# Fitting an antibody to the helices of a Catenovulum UPF0033 protein

A lone tryptophan, the only one in its sequence, sits in a helix of the UPF0033 domain-containing protein from Catenovulum, with charged and polar residues close by. That protein was the target of an antibody Fv.

Target sequence: MRFSLDSTGQMCPMPLLNLKLLLKNCKTGDTIEQSITDKTSLKDIPAWLENKGHQVEIIEKSDGTYLIKSLIL

Starting design: VH: EVQLVESGGDLVKPGGSLKLSCAASGFTFSSLSMSWVRQTPDKRLEWVATIYVVGGSAYYPDSVKGRFTISRDNAKNTLYLQMSSLKSEDSAMYYCARLGAEKNGEEGYWGQGTLVTVSA VL: DIVMTQSPSSLTVTAGEKVTMSCTSSQSLLLALLFADDVTWYQQKPGQPPKVLIYWLSNRYSGVPDRFTGSGSGTDFTLTISSVQAEDLAVYYCQNIPGATVTFGGGTKLELK

Predicted starting complex, target first:
């Protein structure tokens, strides 16, 4: 299943907290696309997802926001 | 089968430098974060460094920041730890490790270690 | 930074006894909500590197006997061995990954009488 999470305008640690809450309902094979503007979250969220064994990709959008795409493993 | 083999541990004097290597096989090395963890003579485990894939970031505890540099060569499936300004408290068994947990992981995400002794 | 305090530092028990050891994080309240489930327990037998027993707070790694149970919430975590066997003699470590950094507990040594 594909999930979207809009964390634009939120500051650390709120994007990560909301991601963790969503992740509790995810299964192997699900994907999450999270929108981020906070630079601290942009650094910490991919690191945390990697430590959990998930695949992660960062995409910079033209409007200066970032999309963190994850595949839940 | 996952294998991590550390090398480069040696006896060095305080203030010296040393570069550790870890040869990796049995998994897609370039797609995973990698870490160094050391075990001191009193058997305590101390995290030393992690290098992440996404974002290209390396992280260190304050005890080694500025003195140690983690790096990787994905073409050679090799992780490195460059150590400088070594102190006696850096004496430990240094492990190469995959610290992330996988749902269906196999045993042995840590290598056997390489011994570093810093002594005058 | 965050400290993981592990207790007791050693245990001596009789085979078949139930054993509980604990690990406490120094995280602030907010960080505890974020990282409480990022706990890993390791077993290290003499002469060997550590091996994962429990990941994500309470999940057993493949091949880990069901006598090993991880649990906890907030800043307080436990590893329980329901009936200790001779092969369980080891040092046990907890680990937390608060964000991008890693912290280990000081270890609990398990011995048989």
């Amino acid at each position: 299943m594909r999930f979207s999470l809009d964390s634009t305008g939120q500051m650390c640690p709120m994007p990560l907290l909301n991601l963790k809450l969503l992740l509790k309902n995810c299964k192997t094979g699900d994907t999450i696309e999270q929108s981020i503007t906070d630079k601290t979250s942009l650094k910490d969220i991919p690191a945390w997802l990697e430590n959990k064994g998930h695949q992660v990709e960062i995409i910079e959008k033209s409007d200066g926001t970032y999309l963190i795409k994850s595949l839940i493993l | 089968e996952v294998q991590l083999v550390e090398s480069g541990g040696d006896l060095v004097k305080p203030g010296g430098s040393l570069k550790l290597s870890c040869a990796a096989s049995g998994f897609t090395f370039s797609s995973l974060s990698m870490s160094w963890v050391r075990q001191t003579p009193d058997k305590r485990l101390e995290w030393v460094a992690t290098i992440y894939v996404v974002g290209g970031s390396a992280y260190y505890p304050d005890s080694v920041k500025g003195r140690f540099t983690i790096s990787r060569d994905n073409a050679k499936n090799t992780l490195y730890l460059q150590m400088s300004s070594l102190k006696s408290e850096d004496s430990a068994m240094y492990y190469c490790a995959r610290l992330g947990a996988e749902k269906n992981g196999e045993e042995g995400y840590w290598g056997q270690g390489t011994l570093v002794t810093v002594s005058a | 930074d965050i400290v993981m305090t592990q207790s007791p530092s050693s245990l001596t028990v009789t085979a078949g006894e139930k054993v509980t050891m604990s690990c406490t994080s120094s995280q602030s309240l907010l960080l505890a909500l974020l990282f409480a489930d990022d706990v890993t327990w390791y077993q290290q037998k003499p002469g060997q590197p550590p091996k994962v027993l429990i990941y994500w707070l309470s999940n057993r790694y493949s091949g880990v006997p069901d006598r090993f149970t991880g649990s906890g919430s907030g800043t307080d975590f436990t590893l329980t061995i329901s009936s200790v066997q001779a092969e369980d003699l080891a040092v046990y470590y907890c680990q937390n990954i608060p964000g991008a950094t890693v912290t280990f507990g000081g270890g609990t040594k398990l011995e048989l009488k």

All structures and outcomes here were computed, so statements about binding are predictions with no affinity measurements behind them. Each trial mutated the reference, the best design up to that point. Antibody residues are marked heavy or light and numbered sequentially along each chain; all others belong to the target.

## The CDR-H3 and light-chain loops

The starting design could not be placed reliably on the target, so its residues had no dependable contacts. The first trial made heavy K103->L in CDR-H3. Predicted binding was essentially unchanged. Trading a charge for a hydrophobic side chain left the placement uncertain, and the lysine stayed.

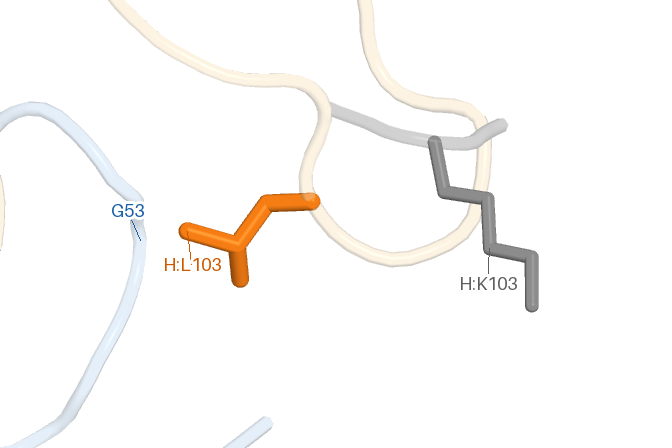
Heavy K103->L near target G53, with the old binder overlaid on the new pose and, as in all close-ups, the old side chain gray, the new one orange and target residues blue. Only one of the repeated predictions is pictured each time, with dashes for its possible hydrogen bonds; only those that persist from model to model count as bonds in the text.

Trial 2 paired light D38->W in CDR-L1 with light A100->G in CDR-L3, neither position having known partners yet. The pair scored below the reference. With the pose still unresolved, no contact could explain why.

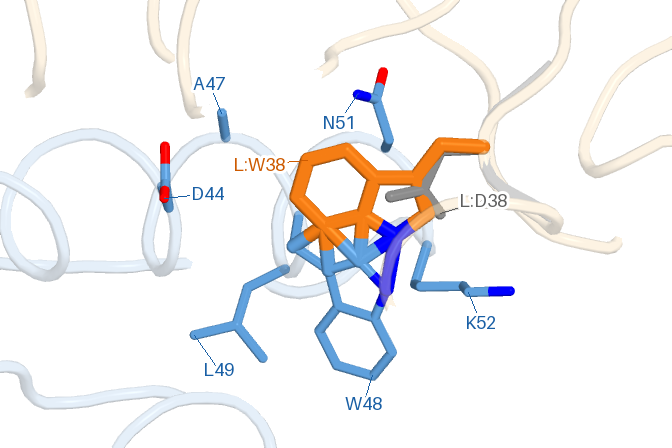
Light D38->W near target D44, W48, N51 and K52, with the old binder overlaid on the new pose.

## CDR-H2 and the light-chain side of the site

Trial 3 made heavy V54->Y, at a CDR-H2 position likewise without established contacts. It was predicted to boost binding and became the reference. A credible pose emerged: the tyrosine lay against the target strand at V56, E57 and I58 and hydrogen-bonded to the backbone of I58, while its own backbone bonded to E50. A long ring with a polar tip probably reached surface that valine could not.

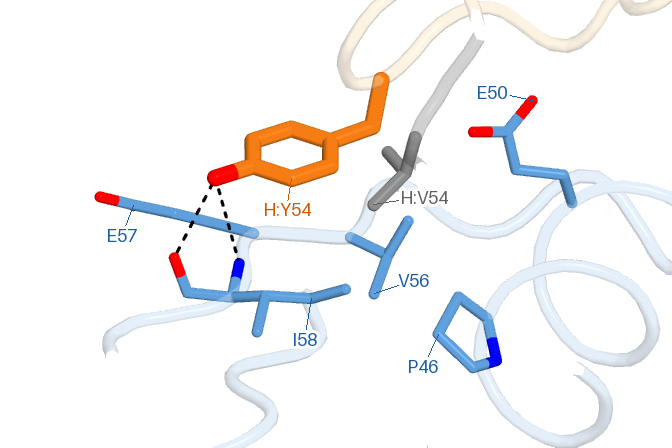
Heavy V54->Y with target P46, E50, V56, E57 and I58.

In that pose, light D38 hydrogen-bonded to W48 and formed a salt bridge with K52. Trial 4 tested light D38->P. Predicted binding was much weaker, and the placement became uncertain again. Proline has no carboxylate for either partner and may also have distorted the loop.

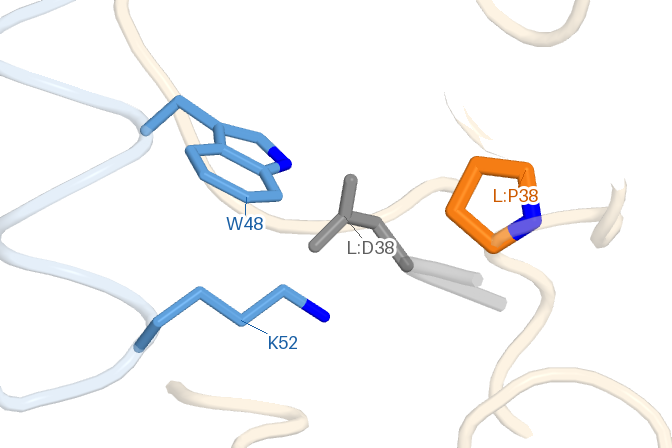
Light D38->P overlaid on the earlier pose, with target W48 and K52.

Trial 5 made heavy V53->P, where valine rested against E50 and bonded to it through the backbone. This variant ranked far lower, with no reliable pose. Proline lacks a backbone NH and restricts the chain's shape, either of which could have upset that bond.

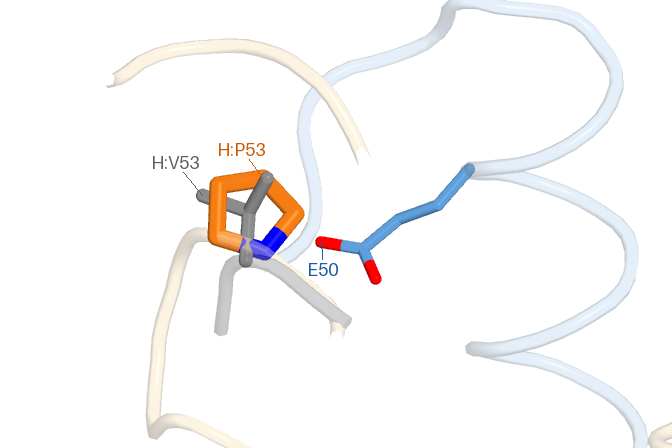
Heavy V53->P beside target E50.

Trial 6 combined light L30->P with light G99->L. The leucine in CDR-L1 had leaned on P13, while the glycine in CDR-L3 only grazed D44, A47 and N51. Together they were predicted to diminish binding. No trustworthy pose remained, and the two effects could not be separated.

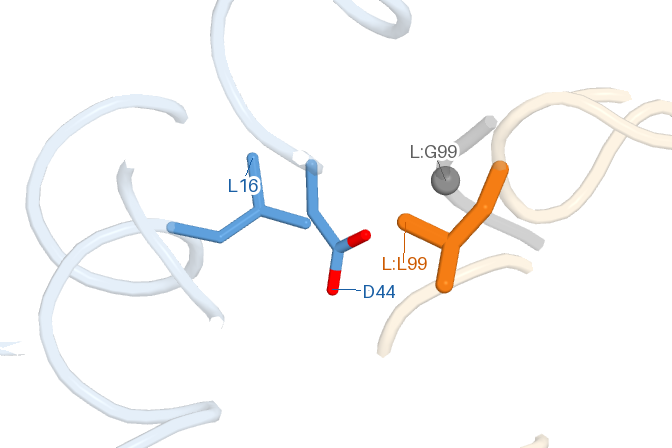
Light G99->L near target L16 and D44.

Trial 7 changed the same lightly touching glycine alone, with light G99->Y. The design was predicted to bind worse. Yet the ring met C12, L16 and D44, and its backbone bonded to N51. Heavy Y59 also gained a hydrogen bond to D44, and light D38 a salt bridge with K20. These gains did not explain the result, though both substitutions at this position were consistent with a loop that prefers small, flexible glycine.

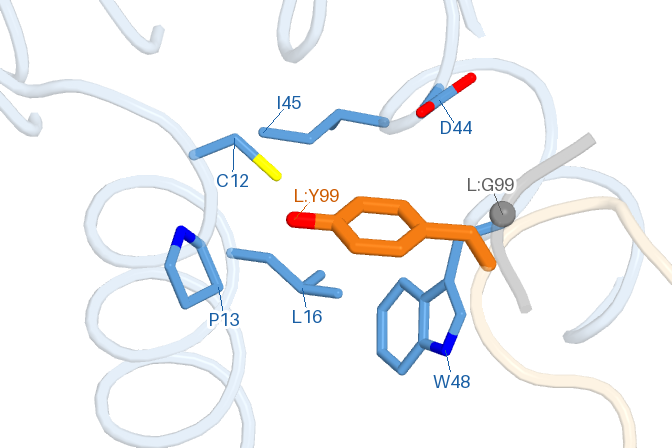
Light G99->Y with target C12, P13, L16, D44, I45 and W48.

## Around target N51 and K52

Heavy G100 in CDR-H3 only brushed N51, and trial 8 made heavy G100->V. Predicted binding was far stronger, making this the new reference. Valine settled against N51, and heavy Y54 gained contact with P46, A47 and E50. That tyrosine gave up E57 and its bond to I58, while heavy A101 lost a backbone bond to N51. Filling a small gap and seating CDR-H2 against the helix apparently outweighed the lost bonds.

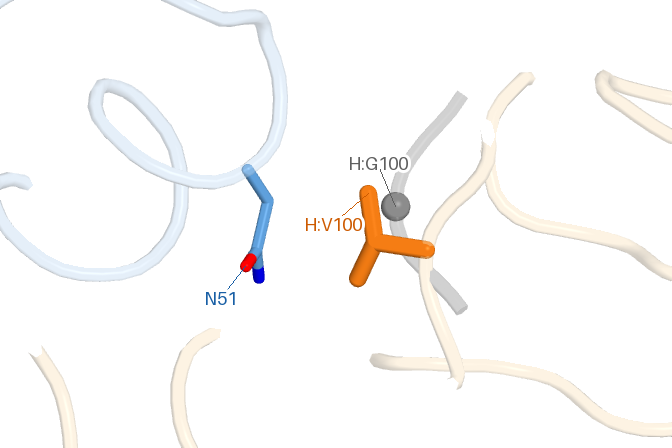
Heavy G100->V beside target N51.

Trial 9 joined heavy Y52->V to light A100->N. The CDR-H2 tyrosine had covered A47, E50 and N51 and hydrogen-bonded to N51; the alanine had touched K43 and bonded to D44 through its backbone. The combination scored far below the reference and could not be placed dependably. Both mutations altered contacts with the same helix, so either could have been responsible.

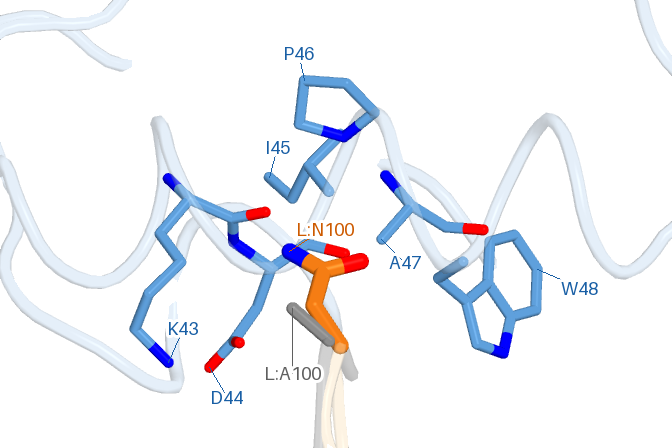
Light A100->N overlaid on the earlier pose, with target K43 through W48.

Trial 10 made heavy K103->Y, replacing a lysine that just skimmed L73. It ranked lower. The tyrosine lay against K52 and hydrogen-bonded to it, but light D38 lost its salt bridge there. The new contact may have displaced a more useful one.

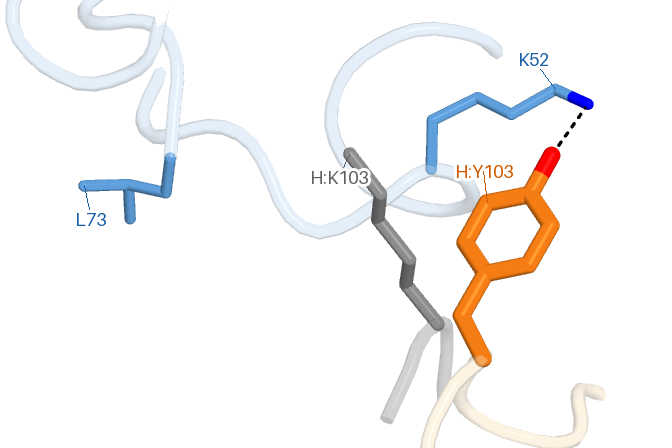
Heavy K103->Y with target K52 and L73.

In trial 11, heavy Y52->H alone altered the ring that covered A47, E50 and N51. It was predicted to bind much worse, and the pose was no longer credible. Histidine is also aromatic and can form hydrogen bonds, but it was probably too short to supply both the packing and the bond to N51.

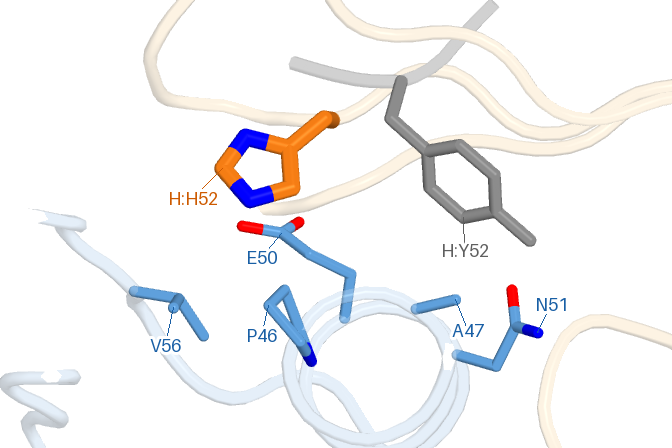
Heavy Y52->H with target P46, A47, E50, N51 and V56.

## The aromatic contacts of CDR-H2 and CDR-L1

Trial 12 brought together heavy G55->E, where glycine had no lasting contact, and light F35->Y, where phenylalanine sat against L16 and W48. The pair scored above the reference and replaced it. The glutamate lightly touched E57 and I58, the tyrosine kept both of its predecessor's partners, and light L34 gained contact with L16. Snugger hydrophobic packing may have helped, but neither mutation could be credited alone.

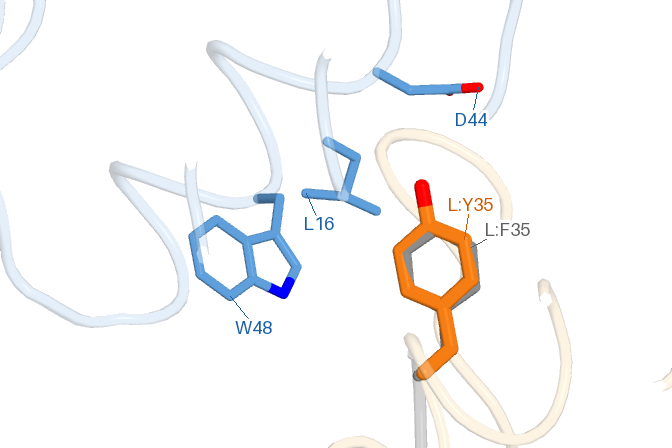
Light F35->Y with target L16, D44 and W48.

Trial 13 made heavy Y52->L and heavy Y59->I, replacing tyrosines that lay over A47, E50 and N51 and against K43, respectively. Predicted binding was far weaker. Leucine kept A47 and E50 but lost N51, and isoleucine only grazed A47. Heavy Y54 left the helix and regained E57 and the bond to I58, while light D37 formed a salt bridge with K20. Despite the paired change, the result fitted the earlier signs that heavy position 52 needed tyrosine's reach.

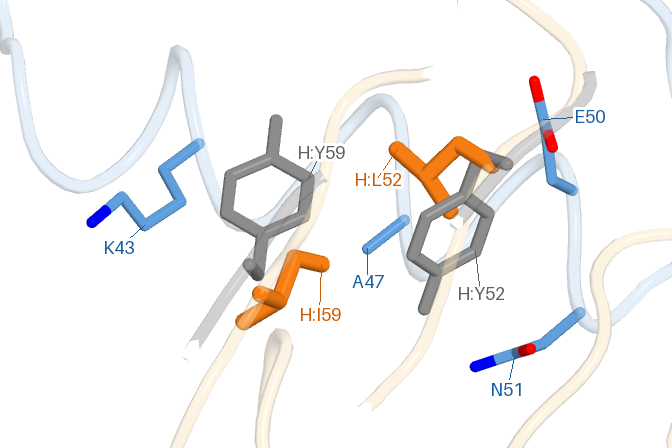
Heavy Y52->L and heavy Y59->I with target K43, A47, E50 and N51.

## CDR-L1 and the target's lysines

Light D37 made only glancing contact with K52, and trial 14 tested light D37->Q. This was predicted to diminish binding sharply. Glutamine found no steady partner, light L34 lost K20 and light Y35 lost W48, although light A100 gained contact with K43. The negative charge may have held the loop near the lysines even without close contact.

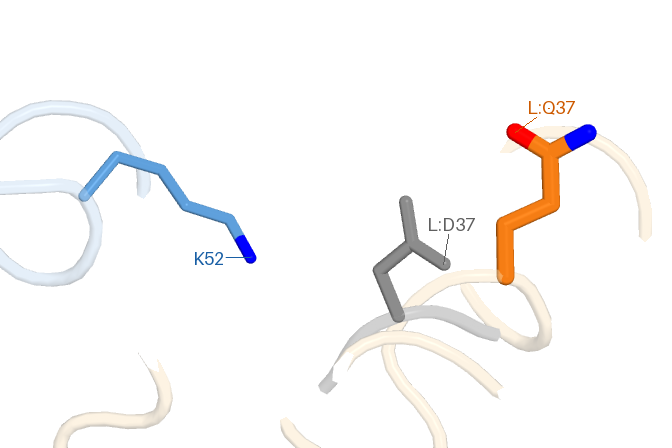
Light D37->Q near target K52.

Trial 15 tried light D37->E at the same spot beside K52. It ranked about level with the reference, so the aspartate stayed. Glutamate formed salt bridges with K20 and K52 and lay against the latter, and heavy E55 bonded to the backbone of I58. Keeping the charge seemed to matter more than adding bonds.

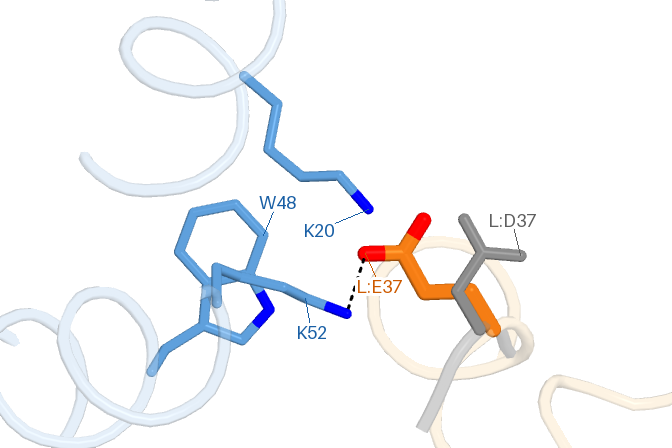
Light D37->E with target K20, W48 and K52.

Trial 16 combined heavy V53->L, at the valine that touched and bonded to E50, with light D37->I, at the aspartate grazing K52. The design ranked far lower. Leucine kept the E50 contacts, but the pose shifted: isoleucine met L21, light L33 met L17, and heavy K103 bonded to the backbone of K24. Heavy Y54 traded its packing on E50, V56 and I58 for a bond to the backbone of K43. Losing the acid again was a plausible cause, though the leucine may have contributed.

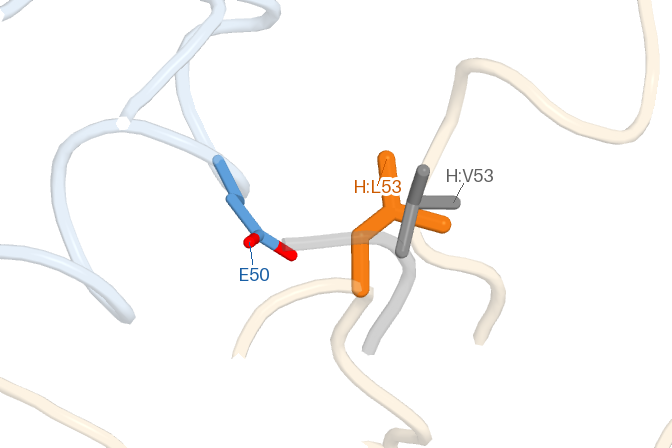
Heavy V53->L beside target E50.

## The assembled interface

The best design came from trial 12 and carried heavy V54->Y, heavy G55->E, heavy G100->V and light F35->Y. It was predicted to bind far better than the start, with a well-defined modelled interface.

Final design: VH: EVQLVESGGDLVKPGGSLKLSCAASGFTFSSLSMSWVRQTPDKRLEWVATIYVYEGSAYYPDSVKGRFTISRDNAKNTLYLQMSSLKSEDSAMYYCARLVAEKNGEEGYWGQGTLVTVSA VL: DIVMTQSPSSLTVTAGEKVTMSCTSSQSLLLALLYADDVTWYQQKPGQPPKVLIYWLSNRYSGVPDRFTGSGSGTDFTLTISSVQAEDLAVYYCQNIPGATVTFGGGTKLELK

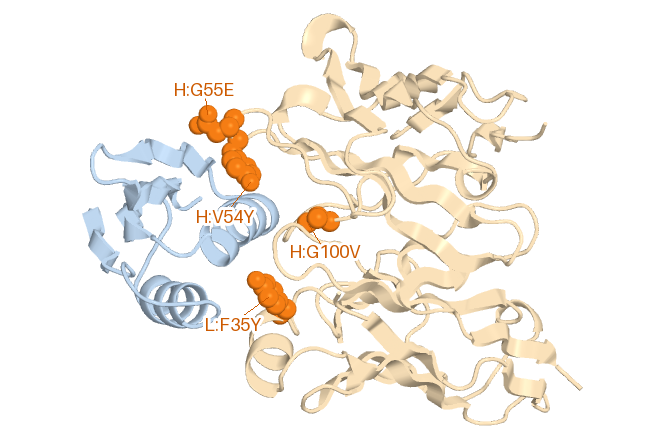
The whole final complex, with the target pale blue, the binder pale orange and side chains that differ from the start as orange spheres.

## What the target wants

The predictions favored close packing along the target helix from K43 to K52. That meant tyrosine at heavy 52 for N51, tyrosine at heavy 54 bridging the helix and the V56 to I58 strand, and a compact valine at heavy 100. Heavy V53, light G99 and light A100 supplied backbone bonds to E50, N51 and D44, and heavy Y59 rested on K43.

In CDR-L1, the models kept leucines at light 30, 31 and 34 over the patch around P13, with an aromatic ring at light 35 against L16 and W48. They favored aspartate at light 38 for W48 and K52, and either acid at light 37.

The changes to avoid, on these predictions, were proline at heavy 53 or light 38, shorter side chains at heavy 52, bulk at light 99, tyrosine at heavy 103 and a neutral residue at light 37. New contacts were no guarantee of better predicted binding, especially when they displaced existing ones.